The target is a DUF3310 domain-containing protein, with the sequence: MIMIKNEWDRLSALNKSFENSVLAEHTGDIVDEPQHYLRCKVEPITYIMLNGFEFWRGNIVKYVSRAGYKLYEGKDRVESEIVDLKKAIRYAEMRINQLNGKEKL

The starting design is a 76-residue minibinder: PSKKELVQRVTELSNETDREIDKDPEKALSLLRQAIDLLEEIDRRIKKGEIKPTFKEMELVNRGMYLAFRIGKAMQ

The site is mostly helical. One target helix presents E7, R10, L11, L14, S17 and F18, largely to the binder's second helix. The binder's third helix also lies along it and reaches a mostly hydrophobic area around target L50, F55, Y91 and M94. Both chains have an F55, and every change below is in the binder. All structures and effects on binding are a prediction model's plausible guesses, not measurements.

The first variant, E40R with Y66L, is predicted to impair binding. Binder E40 forms a salt bridge with target R10, whereas arginine puts a positive charge beside it, a likely penalty. Leucine at 66 also gives up the tyrosine's contact with target G52.

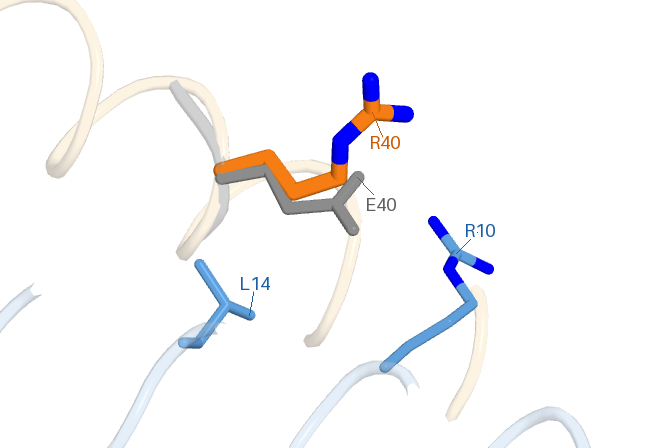
E40R near target R10 and L14, with the old binder overlaid on the new pose, the old side chain gray, the new one orange and target residues blue. Each close-up shows one of several predicted models, with close polar atoms joined by dashes; the text follows the consensus of the predictions, so the two can differ.

D43I with M75L is disfavored by the calculation. Binder D43 lies against target L14 and F18 and hydrogen-bonds to S17, which an isoleucine side chain cannot do, while M75 touches target M3. The variant cannot be placed reliably, so its contacts are unknown.

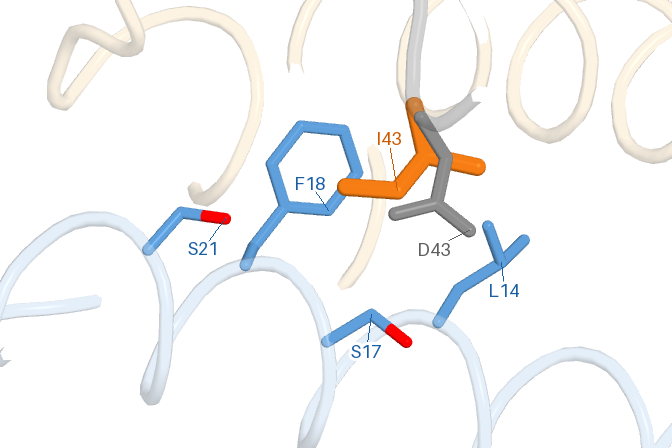
D43I with target L14, S17, F18 and S21.

Pairing D43H with F69W is predicted to weaken binding. Histidine keeps the hydrogen bond to target S17, although binder K47 loses its own. Tryptophan at 69 leaves target L50 and only grazes W8, so lost hydrophobic packing may contribute.

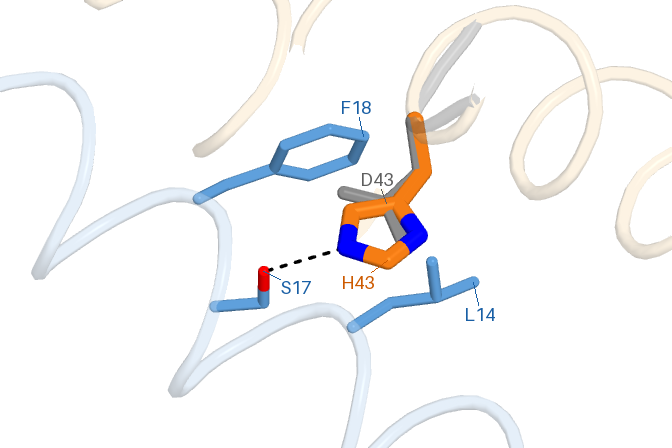
D43H with target L14, S17 and F18, the old binder overlaid on the new pose.

I46V and G64A leave predicted binding about the same. The shorter valine loosens contact with target F18, while alanine's methyl group settles against target L11. The effects may cancel, or both may be small. The starting design stays in place.

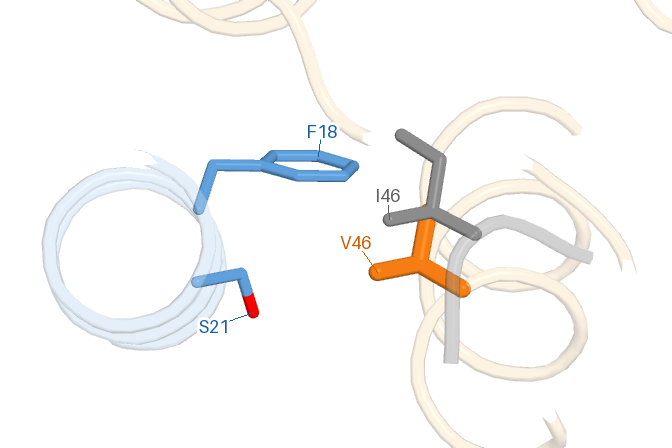
I46V beside target F18 and S21.

Y66K with F69M also makes little difference to the calculation. Lysine finds no lasting partner, and methionine trades target L50 for W8. The tyrosine's contact with target G52 thus appears dispensable.

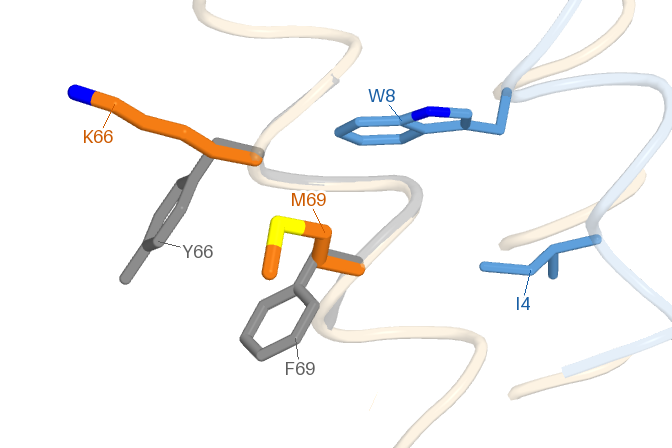
F69M and Y66K with target I4 and W8, the old binder overlaid on the new pose.

The combination of I46L and N62F is predicted to improve binding. Leucine preserves the packing on target F18. Binder N62, in the third helix, touches only target F55, but phenylalanine also reaches I48, M49 and E54. Covering this largely nonpolar patch with a ring is the likely gain, although the changes are not tested apart. This becomes the best design so far, and both changes carry forward.

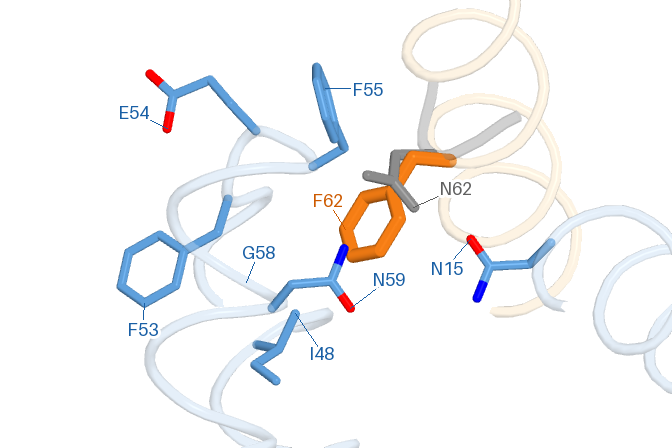
N62F among target residues including I48, E54 and F55.

Next, F55I with F62Q is predicted to weaken binding. Binder F55 rests on target F55, Q98 and L105, whereas isoleucine only brushes target F55 and M94. Glutamine at 62 retains just the contact with target F55. Both changes replace a broad ring and shrink the packing, which probably explains the loss.

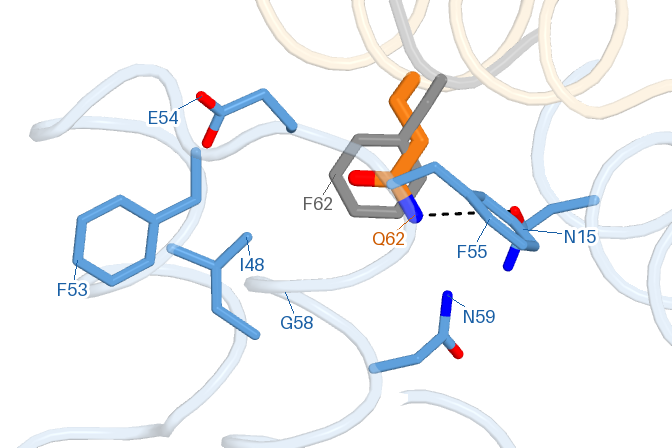
F62Q among target residues including I48, E54 and F55.

The calculation is indifferent to R33Q with Q76E. Glutamine replaces the salt bridge to target E7 with a hydrogen bond, and the terminal glutamate settles on target M1. A positive charge at binder position 33 seems unnecessary.

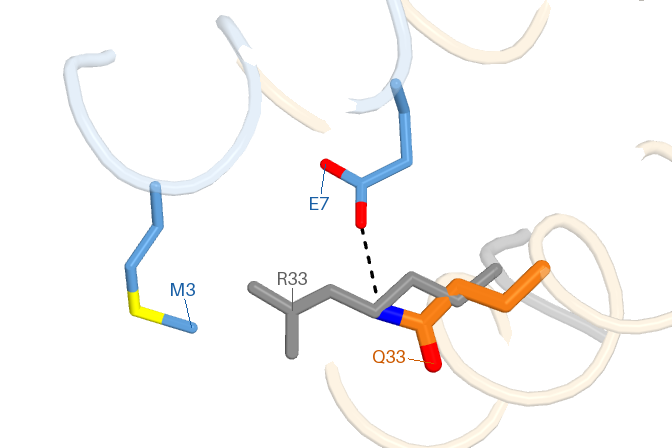
R33Q near target M3 and E7.

E40D with F55M has no clear effect on predicted binding. Aspartate loses contact with target L14 but keeps the salt bridge to R10, suggesting that charge matters more than length here. Methionine, flexible and nonpolar, packs against target F55, M94 and L105 and appears to stand in for the ring.

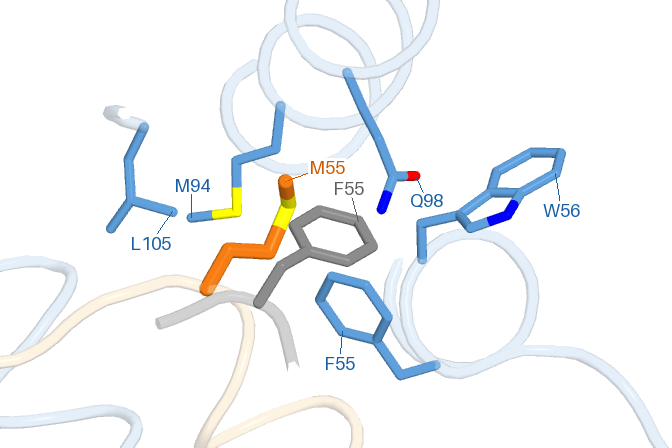
F55M with target residues including F55, M94 and L105.

E59L with A68K is predicted to impair binding severely. Leucine loses the contact of binder E59 with target F55, and lysine presses on target E7 and W8 where alanine makes only light contact. The binder shifts, and its F55 leaves its partners. Position 68 may lack room for a long side chain.

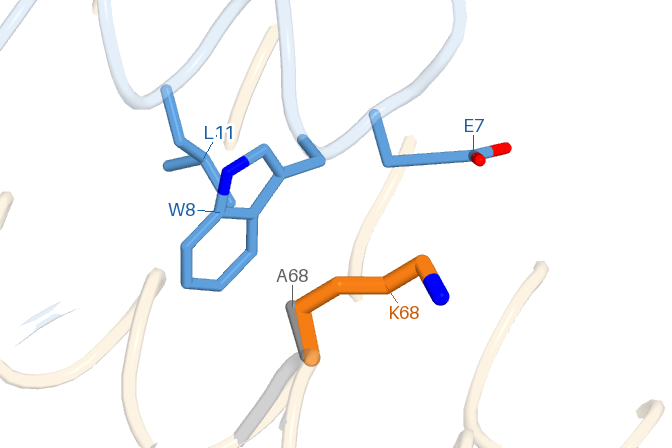
A68K with target E7, W8 and L11, the old binder overlaid on the new pose.

R33E together with D43E is favored by the calculation. The longer glutamate at 43 keeps the hydrogen bond to target S17 and adds packing against it, while binder P53 gains contact with target F18. E33, however, exchanges a salt bridge for a like charge near target E7, so the contacts do not explain any benefit there. Both changes join the best design so far.

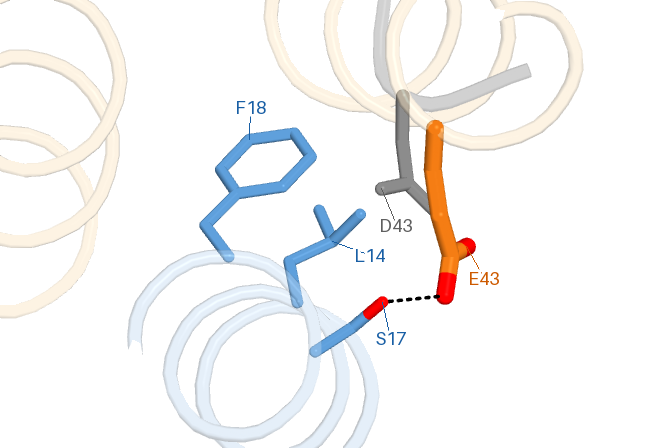
D43E with target L14, S17 and F18.

E26M with Y66S is predicted to strengthen binding greatly. Neither residue at binder position 26 has a stable target contact, and serine at 66 only skims target M49, where tyrosine packs on M49 and G52. Elsewhere, binder F62 gains target G58 and binder K73 gains target L50. A small residue at 66 may let the third helix settle, but the contacts hardly account for so large a gain, and neither change can be credited alone. This variant is now the best design so far.

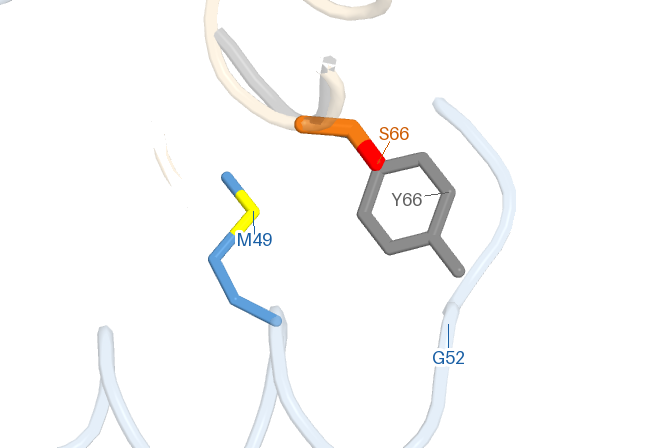
Y66S near target M49 and G52.

Introducing E59W and I71F is strongly disfavored by the calculation. Tryptophan lies on target I45 and K62 instead of F55, and phenylalanine at 71 adds target I2 to the contact with I4. The binder moves, losing contacts with target F18, S21 and L23. The added bulk seems to displace existing packing.

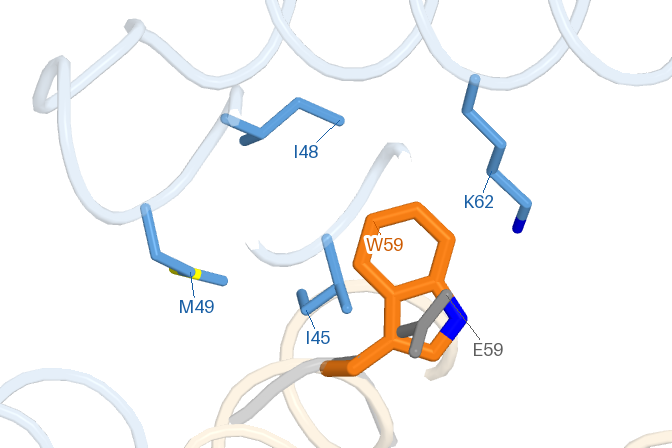
E59W with target I45, I48, M49 and K62, the old binder overlaid on the new pose.

L29I with F62K is predicted to weaken binding sharply. Isoleucine keeps target I4 but loses E7. Lysine abandons the patch around target I48, M49 and F55 to form a hydrogen bond with N15 and a salt bridge with E19. These polar bonds apparently cannot replace the ring's packing, in keeping with the glutamine variant.

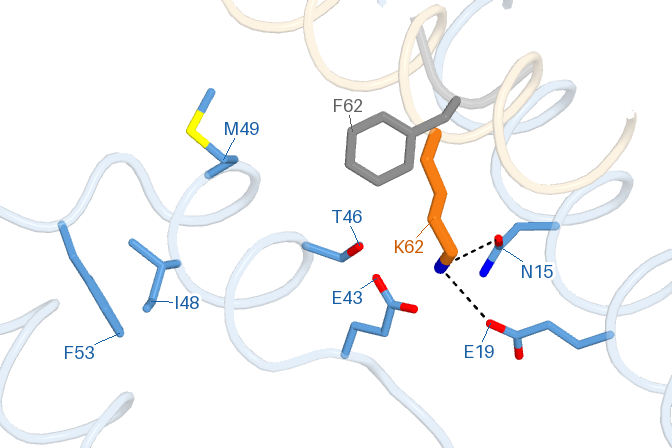
F62K with target residues including N15, E19, I48 and M49.

For E57D with F69I, the predicted result is a large loss of binding. Aspartate still touches target F18, but isoleucine leaves target M49 and L50 for W8, and the binder shifts. Methionine makes a similar move without evident cost in an earlier design, so isoleucine's branched shape, the shorter side chain at 57 or the altered background may be responsible.

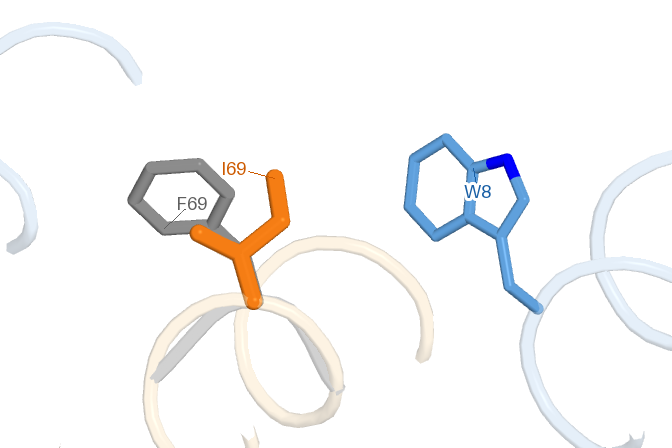
F69I beside target W8, the old binder overlaid on the new pose.

L39E with G64P is heavily disfavored by the calculation. Binder L39 lightly touches target L11, L14 and F18, and G64 lies near L11. No dependable pose emerges, but a charge in nonpolar surroundings and a proline within the third helix are both plausible causes.

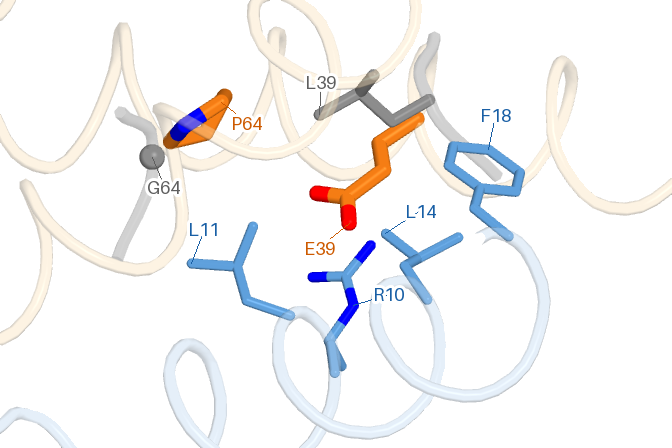
L39E and G64P with target R10, L11, L14 and F18, the variant overlaid on the earlier design's pose.

The pair D37P and A68F is predicted to impair binding. Proline removes a salt bridge to target R10 and may distort the second helix. Phenylalanine packs on target E7, W8 and L11, but binder V61 loses L11, again consistent with limited room at 68.

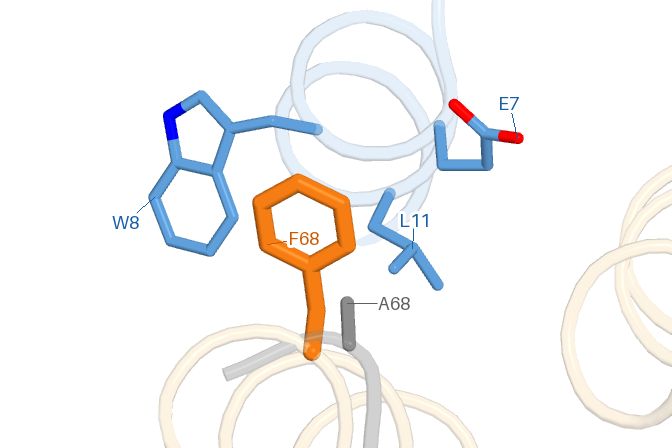
A68F with target E7, W8 and L11.

F55Y with E57Q is disfavored by the calculation. Tyrosine gains a hydrogen bond to target Q98 but gives up the phenylalanine's contacts with V22, L23, R90 and Y91. Glutamine keeps target F18, while binder P53 loses F18 and S21. The hydroxyl may draw the ring away from its nonpolar seat.

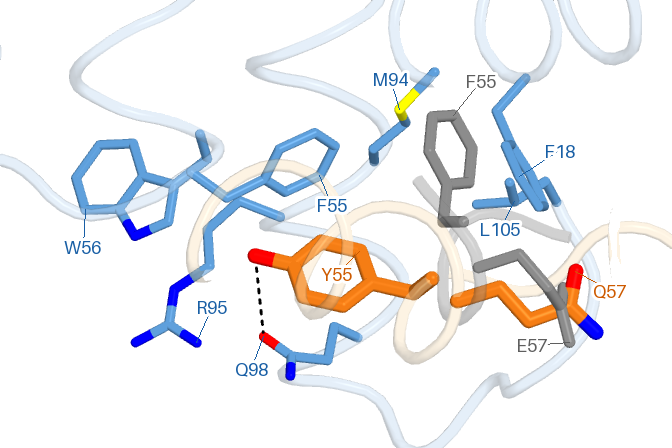
F55Y and E57Q with target residues including F18, F55, M94 and Q98.

The best design overall carries E26M, R33E, D43E, I46L, N62F and Y66S. It is predicted to bind far better than the start, and its interface is modelled with confidence. Its sequence is: PSKKELVQRVTELSNETDREIDKDPMKALSLLEQAIDLLEEIERRLKKGEIKPTFKEMELVFRGMSLAFRIGKAMQ

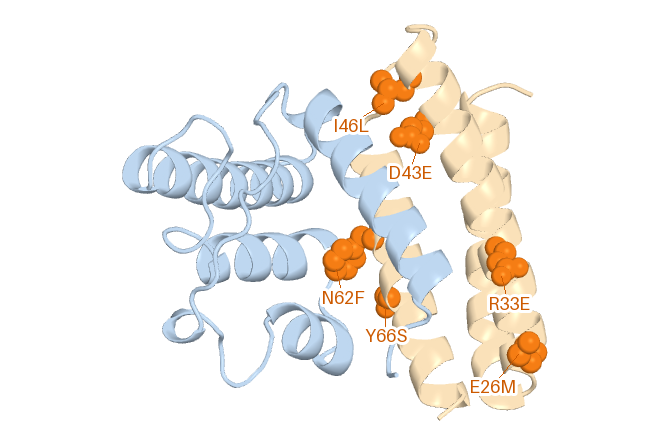
The final complex, with the target pale blue, the binder pale orange and side chains that differ from the start as orange spheres.

Against this target, the predictions favor a hydrophobic interface with a few well-placed acids. Phenylalanine at binder position 62 covers target I48, M49 and F55. Phenylalanine at 55, or methionine in an earlier design, suits the surface around target F55, M94 and L105. Binder I36, L46, P53, M58, V61 and M65 line the target helix from W8 to V22, and F69 rests on target M49 and L50. Acids at binder positions 37 and 40 pair with target R10, and glutamate at 43 hydrogen-bonds to target S17. Position 33 needs no positive charge, and 66 does well with serine.

The calculations disfavor variants with polar residues at 62, isoleucine or tyrosine at 55, a charge at 39, arginine at 40, bulky side chains at 68, large nonpolar ones at 59, or proline within the contact helices. Because every variant pairs two changes, these preferences for individual positions remain inferences.